A nanobody against a transthyretin-like protein from Rhabditida

The starting design was a nanobody that sat across several strands and neighbouring loops of its target, a transthyretin-like family protein from Rhabditida, possibly just one domain of it. All structures and binding effects described here were computed, and none was measured.

Target sequence: MMSGNRILLFCTMRILTYRHYVLYSFYLLLSLVSATAAFRTQSAAVKGVLMCGDKPLADTKVKLWDNDAGPDLDDLLEEGHTDSQGRFHLSGHTSELTTIDPILKIYHDCDDGIMPCQRKVSFIIPDSYVSSGGTPTKTFDIGTVNMQIVFKAEERDCLNR

Starting nanobody: QVQLQESGGGLVQAGGSLRLSCATSTHLDDIKRVAWFRQAPGKEREFVAVLIWGSGYTDYANSVKNRFTISRDNAKNTVYLQMNSLKPEDTAVYYCAASLEAGYGSDVEEYDNWGQGTQVTVSS

Folding the sequences together gives this model.
Amino acid sequence: MMSGNRILLFCTMRILTYRHYVLYSFYLLLSLVSATAAFRTQSAAVKGVLMCGDKPLADTKVKLWDNDAGPDLDDLLEEGHTDSQGRFHLSGHTSELTTIDPILKIYHDCDDGIMPCQRKVSFIIPDSYVSSGGTPTKTFDIGTVNMQIVFKAEERDCLNR
Amino acid sequence: QVQLQESGGGLVQAGGSLRLSCATSTHLDDIKRVAWFRQAPGKEREFVAVLIWGSGYTDYANSVKNRFTISRDNAKNTVYLQMNSLKPEDTAVYYCAASLEAGYGSDVEEYDNWGQGTQVTVSS
């Protein structure tokens, strides 16, 4: 009669050990994924001067995004405004598994009169200006840009996205 | 709230050097920009130098380029202005200012956190 209880105990112990092994393997896989994700901290910086004709385009919203593969998946890295001379400087960082795709977006009203919403112009930042780690080692300078120019791919934006 | 305290001002002969310090009550990681401004008697406050925290980018007024250097020490929560080859025209009260907002930041109006100032006097 004692052998039946010992057989049941061995069966239950093996089942419990199997569940712990599966949980352990799952946690080990999760920790490995988390550790590799931390290797991909990347940064970018961008600067420039915005003009509307011969006048500085002051107090103009600028945003630095990481342009992800899907609509509405873009991550905002930093935002700011131009100064009284139309100058701006943005920098930011994020963690991705692949090289980030930084894009500068400018939301402005140059030569827009009373039109609702703003003109939106985008500048792709070259991959060679992406740095490893949280501090950029280079800054992409777009130079002095006259925003009176109508860019073929520019949009109208009511949400500053 | 960011509190700023300047130090290191004083009297110096033309051609001499001074190092100003700006101690902050907040970890510098929360600050987006730190700038130095100066005000001579009877004049408006003018831009001297800026340090942009995220990128480490620095810029200077034309009148001080190649003579002044802005730098930081994160361990001490302190920003410095090294002033070399000083001229009588550099005589002013020097202010540090900080902003928690991103931007370029050479305009006085973009800063809402100011120190009380330190006097620099350059004798001929």

Residues are numbered sequentially along each chain, without an antibody scheme. CDR1 reached target E78, CDR2 lay against target K47, H89 and P136, and CDR3 covered target E78, D83, S84, R87 and F88. Each mutant was made from the best design so far, the baseline, and compared with it.

The first mutant was S55D+A102I. In CDR2, S55 had rested against target P136, and in CDR3, A102 against target E78. Predicted affinity was much lower, and no reliable pose emerged. The added charge or the added bulk could have been responsible.

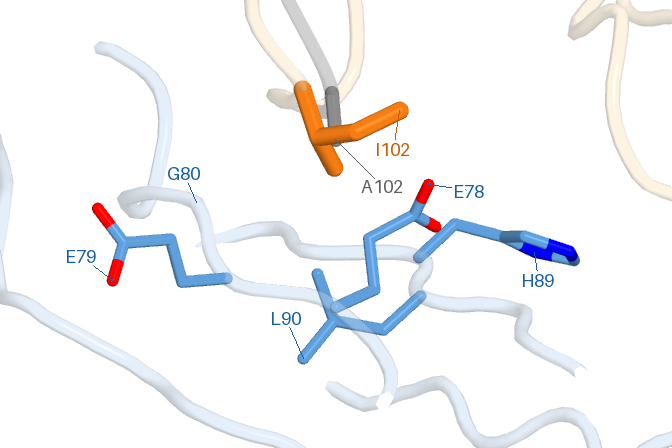
A102I near target E78, G80 and H89, with the old side chain gray, the new one orange and target residues blue. These views use one predicted model apiece and draw its polar contacts as dashes; only those that persist from model to model count as bonds in the text.

G54A+Y104W changed a CDR2 glycine that grazed target S91, T135 and P136, and a CDR3 tyrosine packed against target D83, R87 and F88. It was predicted to bind far more weakly, with its placement uncertain. Both residues grew, so crowding at either site was plausible.

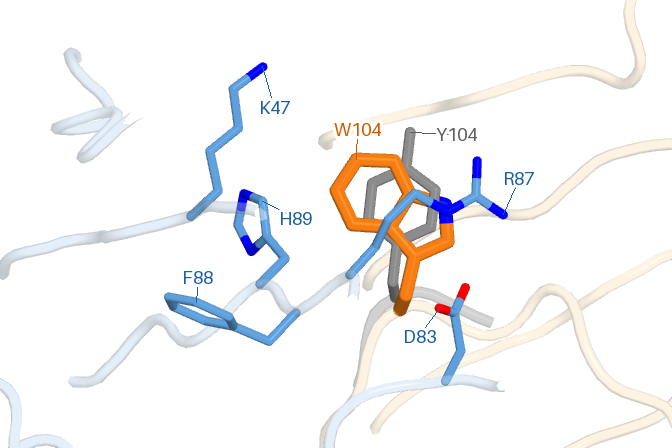
Y104W beside target D83, R87, F88 and H89.

D107S replaced a CDR3 aspartate that hydrogen-bonded to the side chain and backbone of target S84 while lying near the like charge of target D83. The edit was predicted to weaken binding and left the pose in doubt. The bonds to S84 may have been worth more than relief from the repulsion.

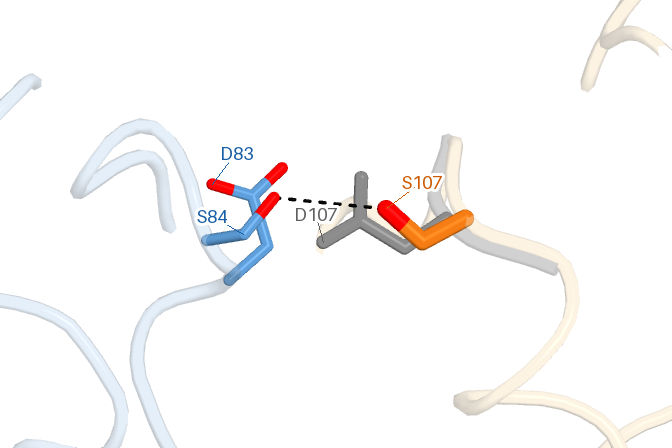
D107S beside target D83 and S84.

In W53L+S106G, the CDR2 tryptophan had made no steady target contact, while the CDR3 serine had hydrogen-bonded to target D83 and R87. This mutant was predicted to bind more tightly and became the baseline. L53 also lacked steady contact, and G106 only brushed the serine's former partners. The contacts did not explain the gain, and neither edit could be credited alone.

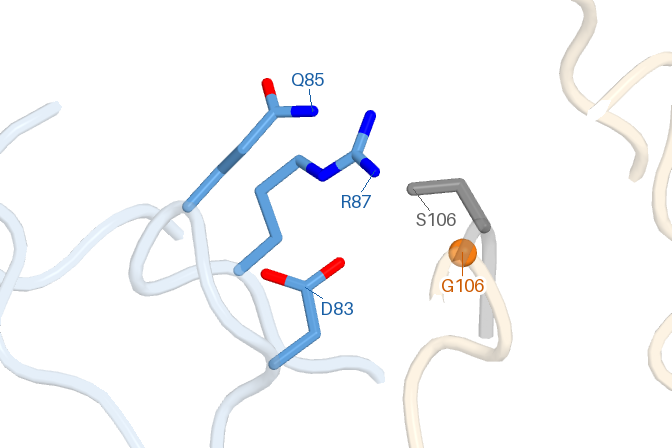
S106G near target D83, Q85 and R87.

S55T+D107F altered the serine on target P136 and the aspartate that bonded to and rested on target S84. Predicted affinity was far lower, without a trustworthy pose. A phenylalanine side chain cannot make the aspartate's hydrogen bonds, though the branched threonine may also have fitted poorly.

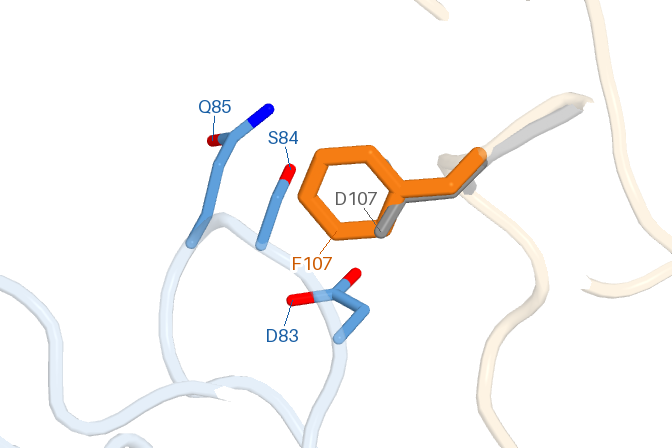
D107F, laid onto the earlier design's pose, near target D83, S84 and Q85.

Y104D exchanged the ring lying on target D83, R87 and F88 for a short acid. It was predicted to weaken binding greatly, and the complex could not be modelled with confidence. Losing the ring's broad surface and bringing a negative charge near target D83 were both likely costs.

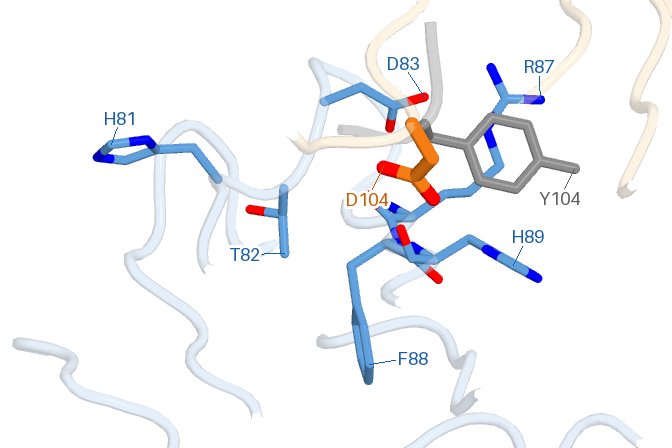
Y104D among target H81, D83, R87, F88 and H89.

S55N+E110T changed the serine against target P136 and a CDR3 glutamate close to the acidic target D83. The pair was predicted to bind much more weakly and had no well-defined pose. Any benefit from removing the repulsion was apparently outweighed, perhaps by the larger residue at binder position 55.

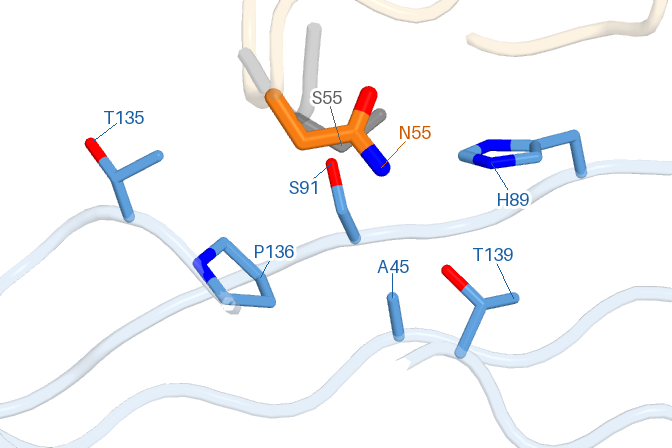
S55N near target H89, S91, T135 and P136.

S55A removed just the hydroxyl from the serine touching target P136. Predicted affinity was lower. The alanine only skimmed target H89, S91, T135 and P136, suggesting that the hydroxyl helped seat this part of CDR2.

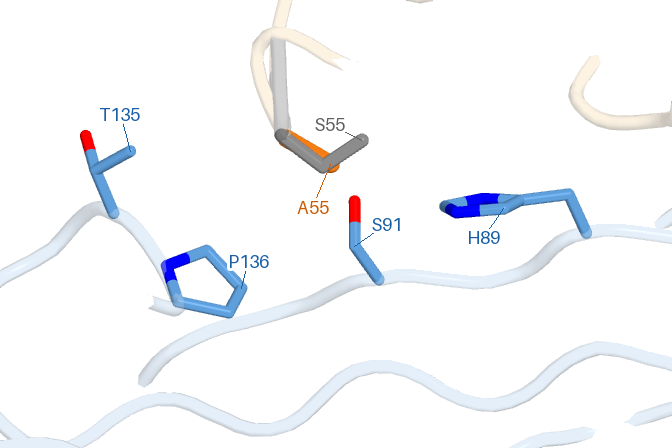
S55A facing target H89, S91, T135 and P136.

Y104R put a long, positive side chain where tyrosine had covered target D83, R87 and F88. The mutant was predicted to bind far more weakly, with no dependable placement. Arginine might have paired with target D83, but it would also have faced target R87, and it lacked the aromatic ring.

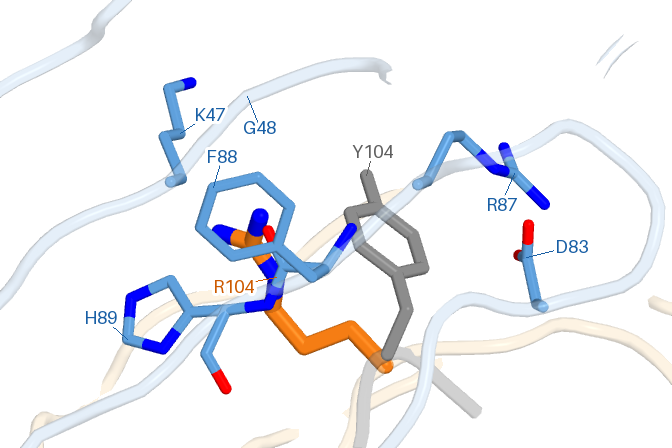
Y104R, laid onto the earlier design's pose, near target K47, D83, R87, F88 and H89.

S55E+A102D introduced acids at the binder's contacts with target P136 and E78, respectively. Predicted affinity was much lower and the pose unresolved. An aspartate beside target E78 would probably be repelled, although the glutamate could have contributed too.

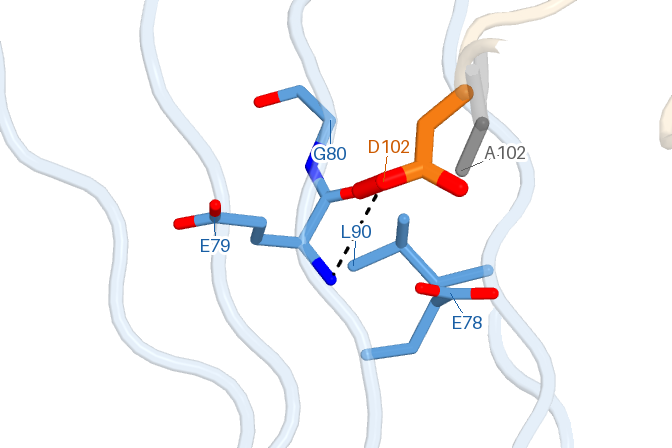
A102D near target E78, E79, G80 and L90.

G103N+E110K changed a CDR3 glycine that lightly touched target H81 and H89, and the glutamate near target D83. Together they were predicted to strengthen binding, and both were carried forward. N103 hydrogen-bonded to the backbone of target H81, and K110 formed a salt bridge with target D59. Elsewhere, binder R33 gained a hydrogen bond to the backbone of target H89, and binder Y104 now packed against that histidine. Trading repulsion for attraction plausibly helped, but the edits were not tested separately.

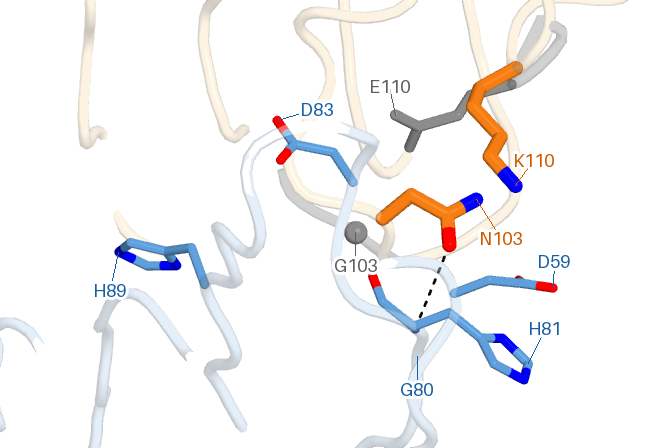
G103N+E110K with target D59, H81, D83 and H89.

K32R+Y57H replaced the CDR1 lysine salt-bridged to target E78 and the CDR2 tyrosine that hydrogen-bonded to target K47 and lay against K47 and H89. It was predicted to bind much more weakly, and no convincing pose was found. Arginine kept the charge in a different shape, while histidine lacked tyrosine's reach, so either could have disturbed the fit.

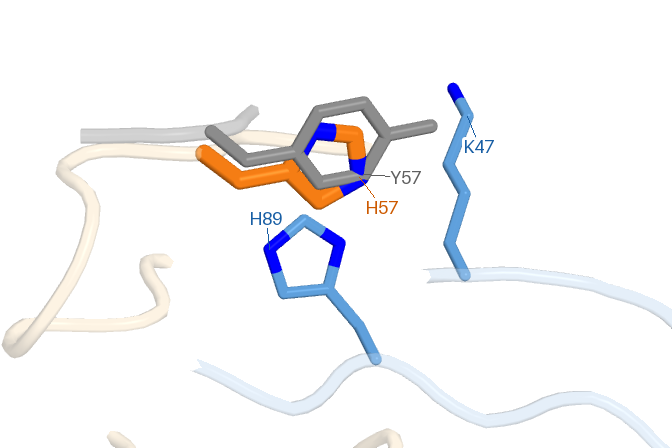
Y57H beside target K47 and H89.

S55G removed a side chain that, in this baseline, hydrogen-bonded to target H89 as well as touching P136. Predicted affinity was far lower. Glycine made only glancing contact with target S91, T135 and P136. As with alanine, the missing hydroxyl probably mattered, and the loop may also have loosened.

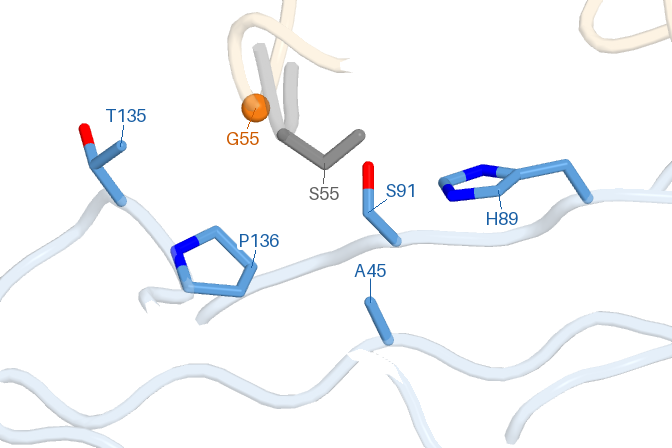
S55G near target H89, S91, T135 and P136.

A102L enlarged the alanine resting on target E78. This was predicted to weaken binding sharply, leaving the pose uncertain. There was probably little room beyond a methyl group, which would also fit the earlier pairs containing isoleucine and aspartate here.

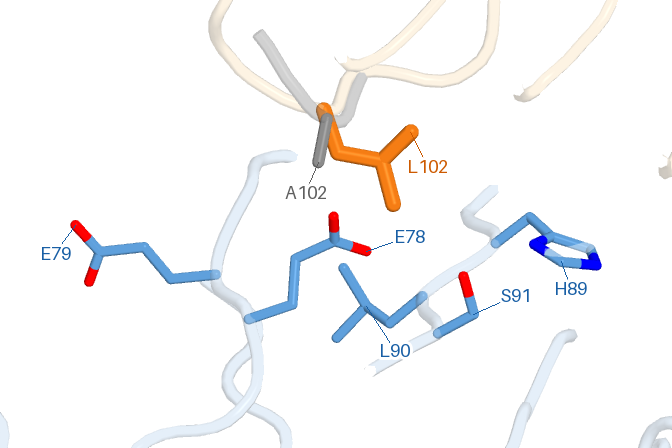
A102L near target E78, E79, H89 and L90.

Y104H put a smaller, polar ring in place of the tyrosine spanning target D83, R87, F88 and H89. The mutant was predicted to bind far more weakly and could not be placed reliably. Aromatic character alone seemed insufficient, perhaps because histidine covered too little of the patch.

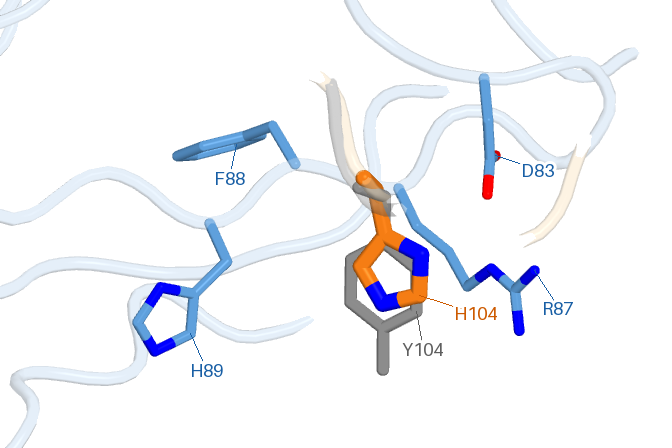
Y104H against target D83, R87, F88 and H89.

G106A added a methyl group to the glycine that grazed target R87. Predicted affinity was higher, and this became the baseline. The alanine touched target D83 and R87 only lightly, so new contacts hardly explained the gain. It may have steadied CDR3 while remaining small.

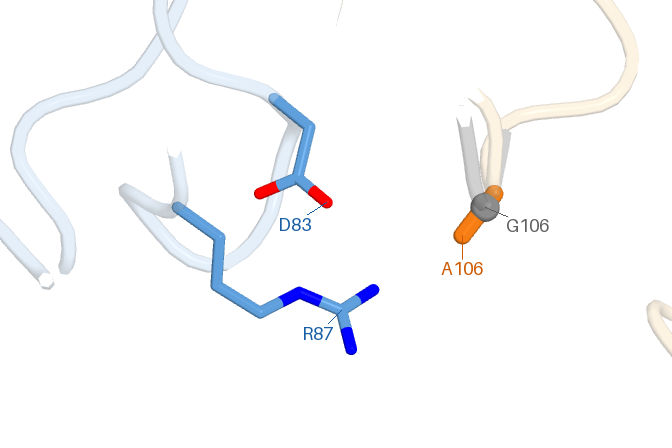
G106A beside target D83 and R87.

D59W replaced the binder's own D59, in CDR2, which in this baseline formed a salt bridge with target R87. It was predicted to bind much more weakly. The tryptophan merely brushed target H89, and binder S55 lost its hydrogen bond to that residue. Binder R33 gained a salt bridge with target E78 and binder D107 packed on target D83, but these apparently could not offset the losses.

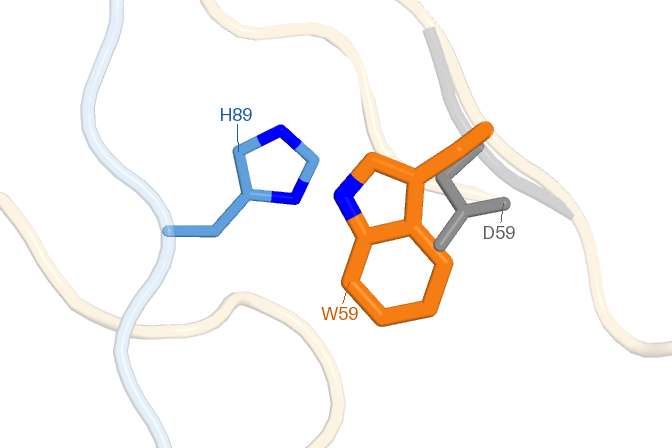
D59W near target H89, with the old binder laid onto the new pose.

S55K+Y104F changed the serine bonded to target H89 and took the hydroxyl from the tyrosine on target D83, R87, F88 and H89. Predicted affinity was far lower, with no credible pose. The long lysine could have accounted for this alone, so the value of the tyrosine hydroxyl remained unknown.

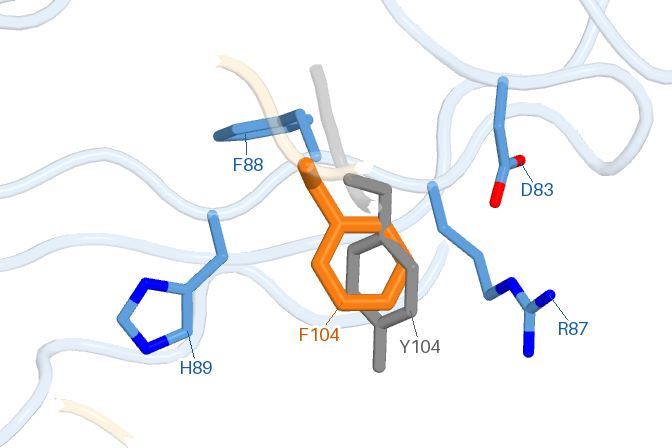
Y104F beside target D83, R87, F88 and H89.

The best design overall carried W53L+G103N+S106A+E110K. It was predicted to bind far more tightly than the start, and its interface was modelled with confidence.

Final nanobody: QVQLQESGGGLVQAGGSLRLSCATSTHLDDIKRVAWFRQAPGKEREFVAVLILGSGYTDYANSVKNRFTISRDNAKNTVYLQMNSLKPEDTAVYYCAASLEANYGADVEKYDNWGQGTQVTVSS

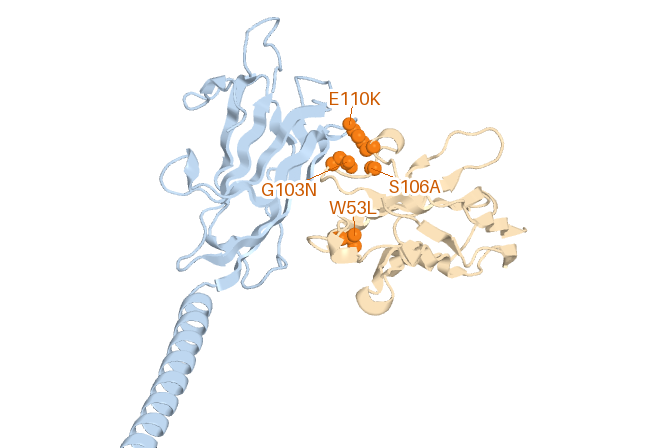
The final complex, with the target pale blue, the binder pale orange and the side chains that differ from the start as orange spheres.

The predictions favored a binder built around the target's R87 to H89 strand. They preferred tyrosine at binder position 104 to cover it, a small hydroxyl at 55 to bond with target H89, and an acid at 59 to pair with target R87. Binder R33, I52 and Y57 also met target H89, with Y57 reaching target K47, though none was tested alone. At the edges, the favored arrangement had binder lysines at 32 and 110 opposite target E78 and D59, and aspartate at 107 bonding to target S84. Alanine suited binder positions 102 and 106. Leucine at 53 and asparagine at 103 arrived in favorable pairs, but neither held a steady target contact in the final model.

The predictions argued against bulk at binder position 102, charged residues or histidine at 104, losing the hydroxyl at 55, and giving up the aspartates at 59 and 107, even though the latter sat near a like charge.